Mutating a nanobody against a DNA repair methyltransferase

The target is a methylated-DNA--protein-cysteine methyltransferase from Chloroflexota, possibly one domain of the full protein. Enzymes of this family repair DNA by moving an alkyl group from a damaged base onto one of their own cysteines.

Target sequence: MNPKNRVYFQSREEAKAQGYRACKVCKPDSPPVEPESFFLTHYRSPLGSYAILSSKQGIVCVEPEEEAKNRGARWQHNGIQIREEESEYNSKAAAALDGYFAGRLSHFDLPLDLRGTPFQRQVWQRLQGIPYGETISYGDLAHSLGKGNAARAVGAAVGSNPISIIVPCHRVIGSNGKLTGYGGGLPRKSFLLDLEANARGKKG

The binder is a nanobody, numbered sequentially along its chain rather than by an antibody scheme.

Starting sequence: QVQLQESGGGLVQPGGSLRLSCAASGTTGRLELVGWYRQAPGKERELVASINDDGYTYYAESVEGRFTISRDNVKNTLYLQMNSLKPEDTAMYYCRDFVRDSWGQGTQVTVSS

Backbone model:
């Protein structure tokens, strides 16, 4: 029996990370696979317009429009359909971001669908543990993951974070206290840190 | 490279008003994200207000309702209207261009009887 010429993945998590779902043609015992859809809305913020994208499982992306467009293009190339359509996840994320920018919300409780390699997801999950108004260094982050000699690779994973603000990559700084590396740009990183510092001082 | 110059600070009684200005020069483009910071003696510098090129504003809770940020794109000037001033508003006020990471030299605001 001749197998179909399909893109094959080593694991389901790698397929999910690249936006692919199991294909019934590639795996004959599996049901037919409909193209996965992500739902896109736009969120106006003090930092400019952000795109919010969700799957049926949760938020997959919160990024400035240009960065989100580039990431979305890669997902579309891999078979994801992006629909400009409201979703309950996107509405909840927008409301939470409103609270965040108003200084009223210091913790996000939203379903996230982290699309990345196992290493990237490990890093992004650890980022969610950095408290509001606090920062850690890239080295400390790498150490906390048991990867103290891999700070460069950890930094690359931090910079690839698809869910800005909600996954708080802006809270990671250089060991000398300087702002370095941020997917949304250093002006946005500086703003977010100062916003959180204002609220921290008020609560303190 | 952009240069920022603040003006309009001074001595004012509690309850009074001041209008700060920040003139930008050395660039032909619009300032995408700009804002006002303040630093009181012995305190960390804090973000007071910002405005982006779409007109979306941010205010620190301590000044919301009393301060208004605005911009004049023809004059390339940023403003901070400060009403109902309190002694705790006493600080050096700085204008910042976030994108170019440029700061003005500051203007002193003193609120005292």
């Amino acid at each position: 029996m001749n197998p179909k010429n399909r893109v094959y993945f080593q694991s389901r998590e790698e397929a999910k990370a690249q936006g692919y779902r199991a294909c019934k043609v590639c795996k004959p015992d599996s049901p037919p696979v409909e193209p996965e859809s992500f739902f896109l809305t736009h969120y106006r913020s003090p930092l400019g317009s952000y795109a919010i994208l969700s799957s049926k499982q949760g938020i997959v992306c919160v990024e400035p429009e240009e960065e989100a467009k580039n990431r979305g293009a890669r997902w579309q190339h891999n078979g994801i359909q992006i629909r400009e359509e409201e979703s309950e996840y996107n509405s909840k994320a927008a409301a939470a971001l409103d609270g965040y920018f108003a200084g009223r919300l210091s913790h996000f409780d939203l379903p996230l669908d982290l699309r990345g390699t196992p290493f990237q997801r490990q890093v992004w999950q650890r980022l969610q543990g950095i408290p509001y108004g606090e920062t850690i260094s890239y080295g400390d982050l790498a150490h906390s993951l048991g990867k103290g000699n891999a700070a460069r690779a950890v930094g690359a994973a931090v910079g690839s974070n698809p869910i800005s603000i909600i996954v708080p990559c802006h809270r990671v700084i250089g060991s000398n206290g300087k702002l370095t590396g941020y997917g949304g740009g250093l002006p946005r990183k500086s703003f977010l840190l100062d916003l959180e510092a204002n609220a921290r001082g008020k609560k303190g | 490279q952009v240069q920022l110059q603040e003006s309009g600070g001074g001595l004012v009684q509690p309850g009074g008003s001041l209008r700060l200005s920040c003139a930008a020069s050395g660039t032909t483009g619009r300032l995408e994200l700009v804002g006002w910071y303040r630093q009181a003696p012995g305190k960390e510098r804090e973000l007071v207000a910002s405005i982006n090129d779409d007109g979306y504003t941010y205010y620190a809770e301590s000044v919301e309702g009393r301060f208004t940020i605005s911009r004049d794109n023809v004059k390339n000037t940023l403003y901070l209207q400060m009403n109902s001033l309190k002694p705790e508003d006493t600080a050096m006020y700085y204008c910042r261009d976030f994108v170019r990471d440029s700061w003005g030299q500051g203007t002193q605001v003193t609120v005292s009887s």

The target's site has two main parts. A strand and loop run from Arg44 to Ser49, and a helical surface carries Pro187, Ser190, Phe191, Asp194, Leu195, Asn198, Arg200 and Lys202. Phe101 lies nearby in another helix. All structures and outcomes here are computed predictions, and none has been measured in an assay.

At the start, the binder's CDR2 loop meets the strand and loop through Asn52, Asp54, Tyr56 and Tyr58. Its CDR3 reaches the helical surface through Arg96 and Phe98, as does its framework through Tyr37, Leu47 and Glu61. Each candidate is made from the running best and compared with it.

What happens if the binder's Val99, in CDR3, is changed to Ile?

Result: The modelled interface deteriorates. Valine only grazes the target's Pro187, while isoleucine, a carbon larger, packs against it. The closer contact does not explain the loss, and the starting design remains the running best.

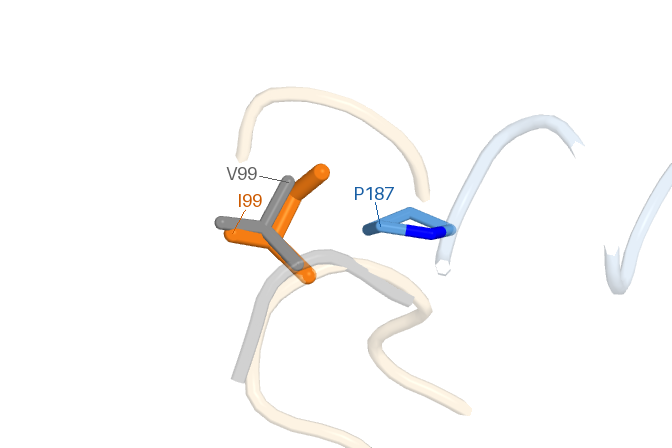
Val99 to Ile beside the target's Pro187, with the old side chain gray, the new one orange and target residues blue. Here and below, any dashes link polar atoms that lie close in one sampled model; the discussion ignores those that don't recur across predictions.

How does the binder fare with Tyr58 to Val in CDR2, together with Val99 to Ile?

Result: Predicted affinity falls. Val58 still meets the target's Pro46 and Phe191 but no longer reaches Leu195, and Ile99 only brushes Pro187. The pose shifts, and the binder's Asn52 loses its hydrogen bond to the target's Pro46 backbone. Valine may be too short to replace a ring, though either mutation could contribute.

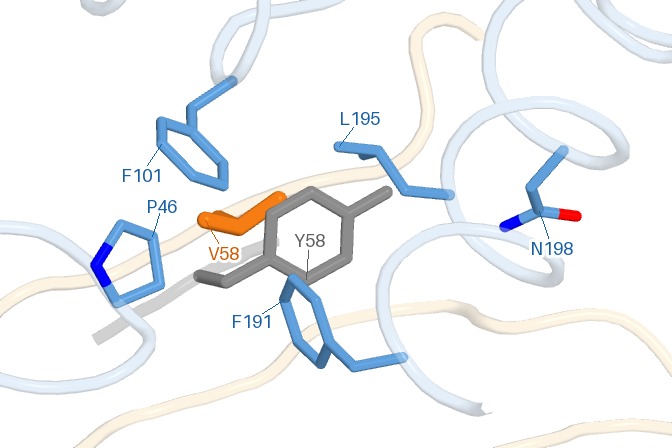
Tyr58 to Val among the target's Pro46, Phe191 and Leu195.

What does Leu33 to Phe do in the binder's CDR1?

Result: It is predicted to stabilize the complex. Leucine makes only glancing contact with the target's Pro46, Leu47 and Phe191, whereas phenylalanine packs against the target's Leu47, Pro187 and Phe191. The broad ring probably fills a nonpolar space between loop and helix. This candidate becomes the running best.

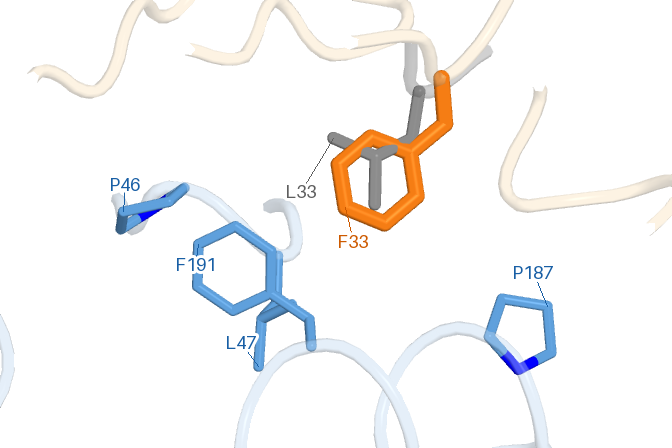
Leu33 to Phe with the target's Pro46, Leu47, Pro187 and Phe191.

What follows from Tyr56 to Arg in CDR2?

Result: The candidate is predicted to bind worse. Tyrosine lies along the target's Arg44, Ser45 and Pro46. Arginine keeps only the packing on Arg44 and brings its own positive charge close to that residue's. Lost packing and repulsion probably both count, and Tyr56 stays.

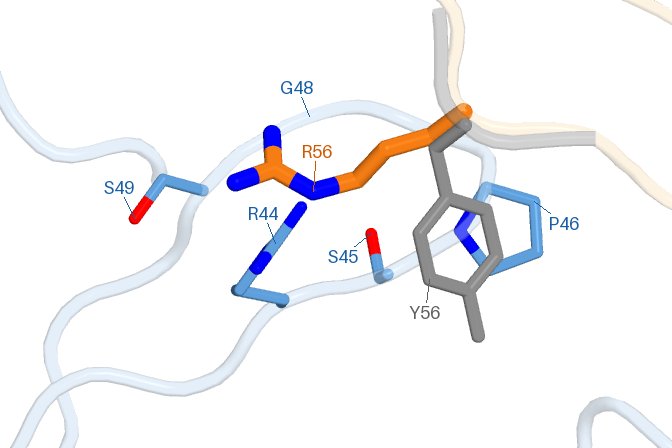
Tyr56 to Arg beside the target's Arg44, Ser45 and Pro46.

With Phe33 in place, what is the effect of Val99 to Ile?

Result: Predicted binding is about the same. A faint touch on the target's Pro187 again becomes real packing, but it brings no clear gain, so valine stays.

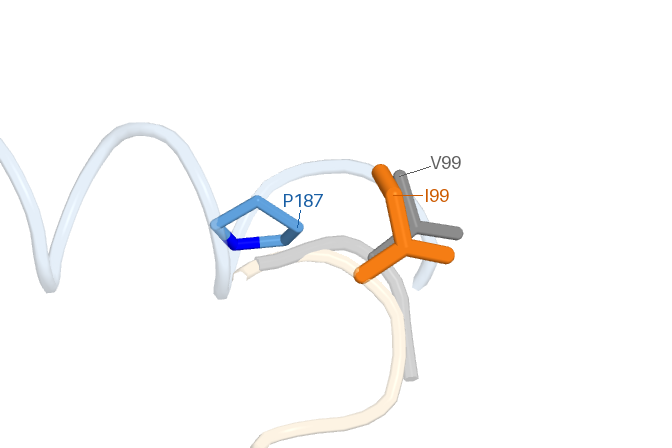
Val99 to Ile next to the target's Pro187.

How do Tyr56 to Ser in CDR2 and Phe98 to Met in CDR3 act together?

Result: The predicted effect is strongly negative. The binder can no longer be placed with confidence, so the new contacts are unknown. The pair removes one ring from the target's Arg44, Ser45 and Pro46 and another from Phe191. That plausibly loosens both sides of the interface, but the shares cannot be separated.

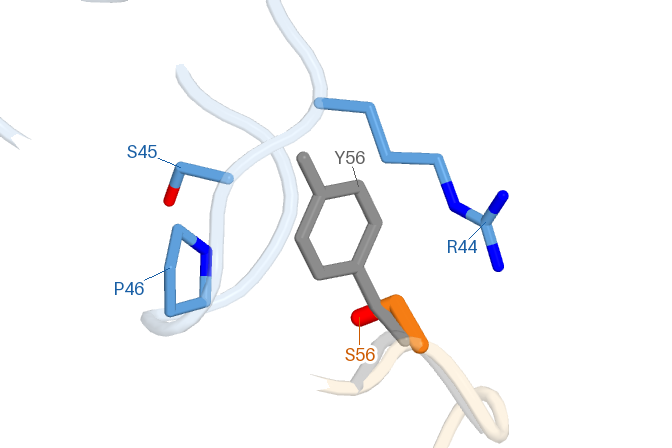
Tyr56 to Ser, laid onto the earlier design's pose, with the target's Arg44, Ser45 and Pro46.

What comes of Tyr58 to His in CDR2?

Result: The mutation is predicted to destabilize the complex. Histidine keeps the packing on the target's Pro46 and Phe191 but exchanges Leu195 for Phe101. A smaller, more polar ring seems a poorer match for these hydrophobic neighbours, and the running best is unchanged.

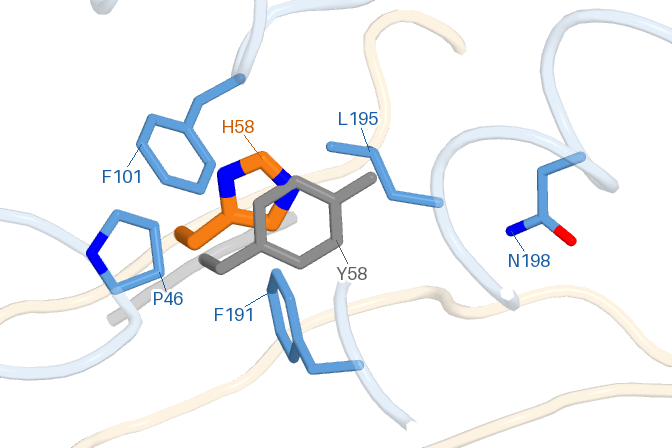
Tyr58 to His among the target's Pro46, Phe101, Phe191 and Leu195.

What happens with the adjacent CDR2 mutations Asp54 to Glu and Gly55 to Asp?

Result: Predicted affinity rises. In this comparison, Asp54 makes a backbone hydrogen bond and a salt bridge to the target's Arg44. The longer Glu54 keeps the backbone bond and gains a hydrogen bond to the target's Ser49, though the salt bridge is not seen. Gly55 grazes Arg44, while Asp55 has no lasting contact with the target. The new bond may help, but neither mutation is tested alone. Both pass into the running best.

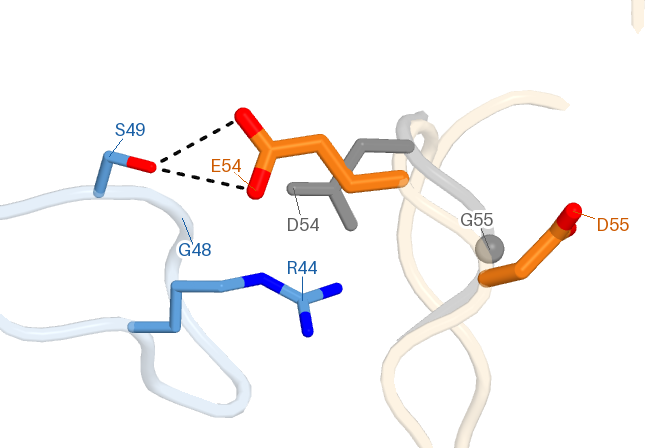
Asp54 to Glu and Gly55 to Asp near the target's Arg44, Gly48 and Ser49.

What is the effect of Tyr58 to Phe in CDR2?

Result: The modelled interface improves. Both rings pack against the target's Pro46, Phe191 and Leu195, so the contacts alone do not explain the gain. Phenylalanine keeps the ring size and sheds a hydroxyl, which may be costly to bury here. That reading also fits the loss with polar histidine. Phe58 is carried forward.

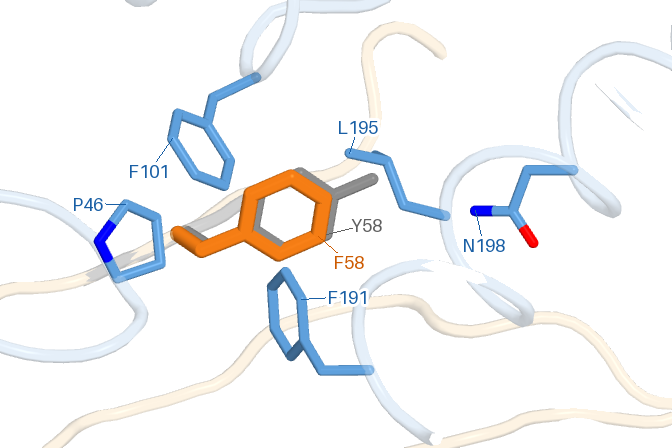
Tyr58 to Phe among the target's Pro46, Phe191 and Leu195.

How does the binder respond to Ser50 to Ile in CDR2 with Arg96 to Thr in CDR3?

Result: Predicted affinity falls sharply, and no reliable pose emerges. Ser50 sits lightly against the target's Pro46 and Phe191, while Arg96 hydrogen bonds to Ser190 and forms a salt bridge with Asp194. Threonine lacks arginine's charge and reach, and isoleucine may crowd its neighbours. Either could be responsible.

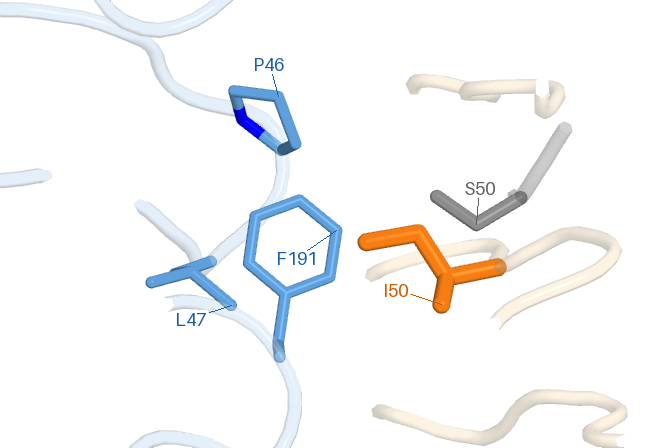
Ser50 to Ile near the target's Pro46, Leu47 and Phe191.

What does Phe98 to Leu do in CDR3?

Result: The predicted effect is roughly neutral. Leucine packs against the target's Phe191 as phenylalanine does, suggesting that nonpolar bulk can serve here without a ring. The running best keeps Phe98.

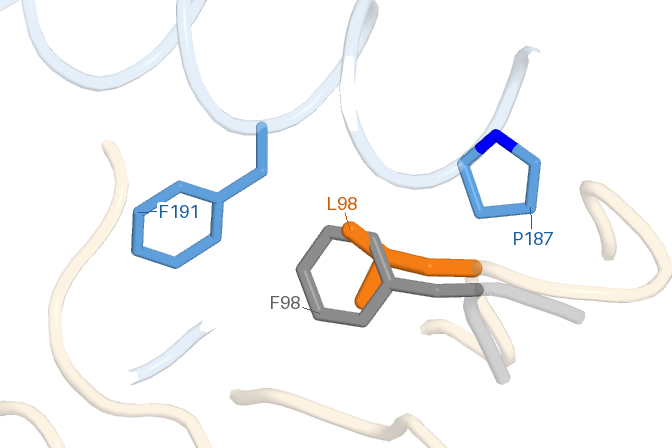
Phe98 to Leu beside the target's Pro187 and Phe191.

What follows from Ser50 to Met in CDR2?

Result: This candidate is predicted to bind worse. Methionine turns serine's light touch on the target's Pro46 and Phe191 into packing, but the binder's Glu54 loses its hydrogen bond to the target's Ser49. The extra bulk may nudge CDR2 out of place, so serine is retained.

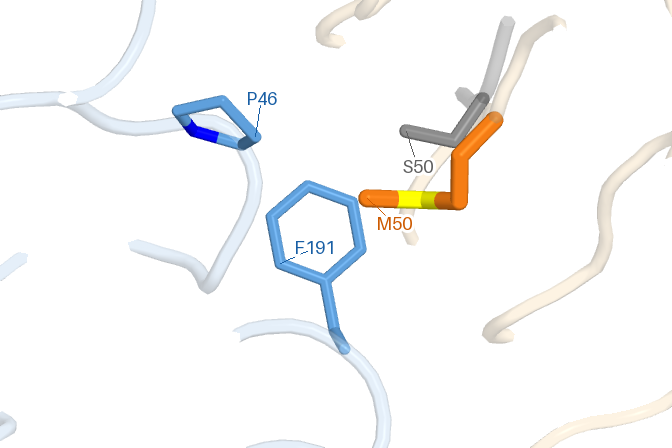
Ser50 to Met against the target's Pro46 and Phe191.

What happens when Phe33 to Glu in CDR1 accompanies Ser50 to Gly in CDR2?

Result: The pair is predicted to destabilize the complex severely, leaving the binder's position uncertain. Glutamate puts a charge where a ring packed against the target's Leu47, Pro187 and Phe191. Glycine removes the side chain near Pro46 and Phe191 and may loosen the backbone. The charge is a plausible cause, but it is not tested alone.

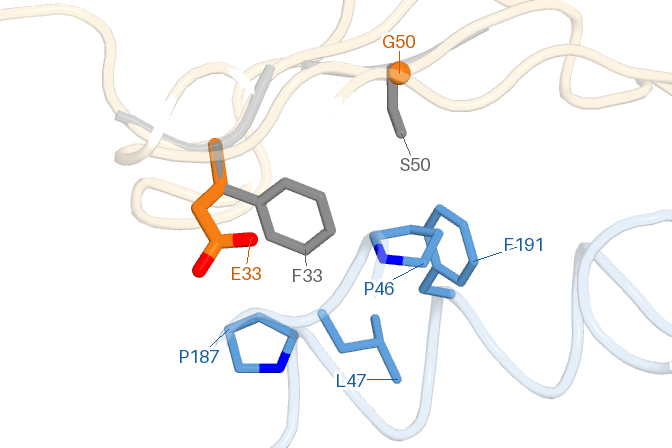
Phe33 to Glu and Ser50 to Gly, laid onto the earlier design's pose, with the target's Pro46, Leu47, Pro187 and Phe191.

How does Phe98 to Gly fare in CDR3?

Result: The modelled interface deteriorates greatly, with no trustworthy arrangement of the two proteins. Glycine has no side chain to lay against the target's Phe191 and may make CDR3 more flexible. Since leucine is tolerated, the position appears to need hydrophobic bulk.

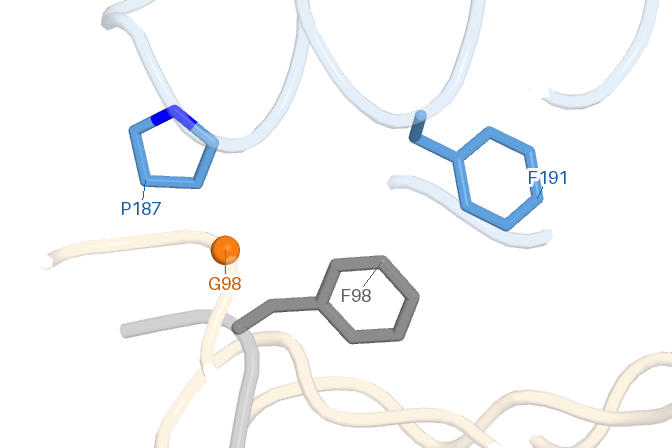
Phe98 to Gly by the target's Pro187 and Phe191.

With Glu54, Asp55 and Phe58 now present, what does Val99 to Ile do?

Result: Predicted affinity hardly moves. Isoleucine again packs on the target's Pro187, which valine only skims, and the binder's framework Glu44 gains a salt bridge with the target's Arg200. The added contacts yield no clear benefit, and Val99 stays.

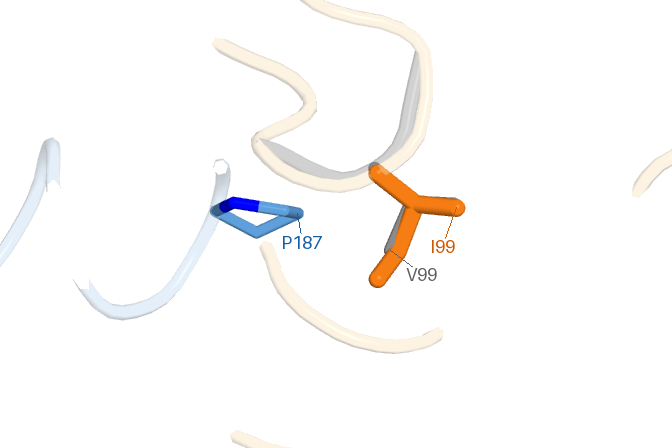
Val99 to Ile alongside the target's Pro187.

What comes of pairing Tyr56 to Leu with Phe58 to Ile in CDR2?

Result: The candidate is predicted to bind far worse. Leu56 keeps the target's Arg44 and Ser45 but loses Pro46. Ile58 keeps Pro46 and Phe191 and trades Leu195 for Phe101. The binder's Phe33 picks up Pro46, but hydrogen bonds vanish between Asn52 and the target's Pro46 backbone and between Glu54 and the target's Ser49. The rings may help seat CDR2, though their separate roles are unresolved here.

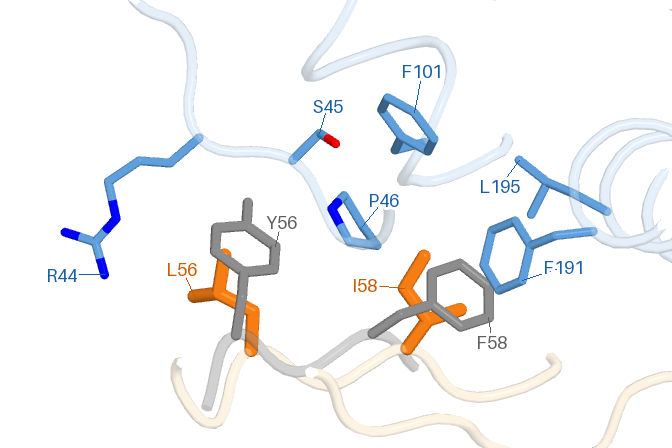
Tyr56 to Leu and Phe58 to Ile with the target's Arg44, Ser45, Pro46, Phe101, Phe191 and Leu195.

How do Phe33 to Thr in CDR1 and Phe98 to Lys in CDR3 act together?

Result: The predicted effect is heavily negative, and the pose is too uncertain to read contacts from. Both original rings pack on the target's Phe191, with Phe33 also covering its Leu47 and Pro187. A small polar residue and a charged one probably suit this nonpolar patch poorly, though neither can be singled out.

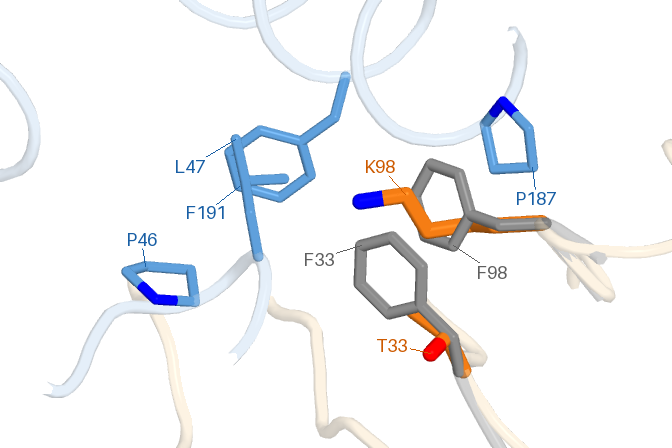
Phe33 to Thr and Phe98 to Lys, laid onto the earlier design's pose, with the target's Pro46, Leu47, Pro187 and Phe191.

The best design overall carries Leu33 to Phe, Asp54 to Glu, Gly55 to Asp and Tyr58 to Phe. It is predicted to bind far better than the start, and its interface is modelled with confidence.

Final sequence: QVQLQESGGGLVQPGGSLRLSCAASGTTGRLEFVGWYRQAPGKERELVASINDEDYTFYAESVEGRFTISRDNVKNTLYLQMNSLKPEDTAMYYCRDFVRDSWGQGTQVTVSS

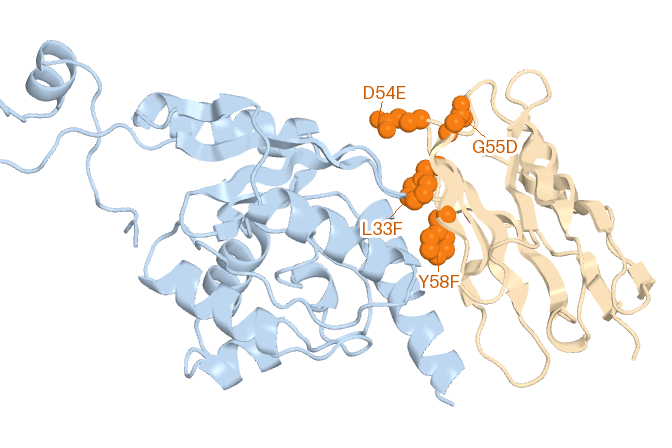
The whole final complex, with the target pale blue, the binder pale orange and the side chains that differ from the start as orange spheres.

What does this target want from a binder? The predictions favor hydrophobic cover around its Phe191 and Pro46: phenylalanine at binder positions 33 and 58, and a large nonpolar side chain, Phe or Leu, at 98. Along the target's Arg44 to Pro46, they favor Tyr56 over the replacements tried.

Polar contacts surround this core. In the final model, the binder's Asn52 hydrogen bonds to the backbone of the target's Ser45 and Pro46. Glu54, favored together with Asp55, bonds to the target's Ser49 and Arg44, and here also shows a salt bridge to Arg44. The binder's Arg96 engages the target's Ser190 and Asp194, Tyr37 bonds to Asp194, and Glu61 pairs with Lys202. The binder's Leu47 packs on Phe191 and makes a backbone hydrogen bond to Asn198. Of these, positions 37, 47, 52 and 61 are never varied, and 96 changes only in a pair, so their individual importance is inferred.

The predictions argue against positive charge at binder position 56, smaller or more polar residues at 58, added bulk at 50, and stripping nonpolar side chains from 33 or 98. They give no reason to enlarge Val99, where closer packing never brings a predicted gain.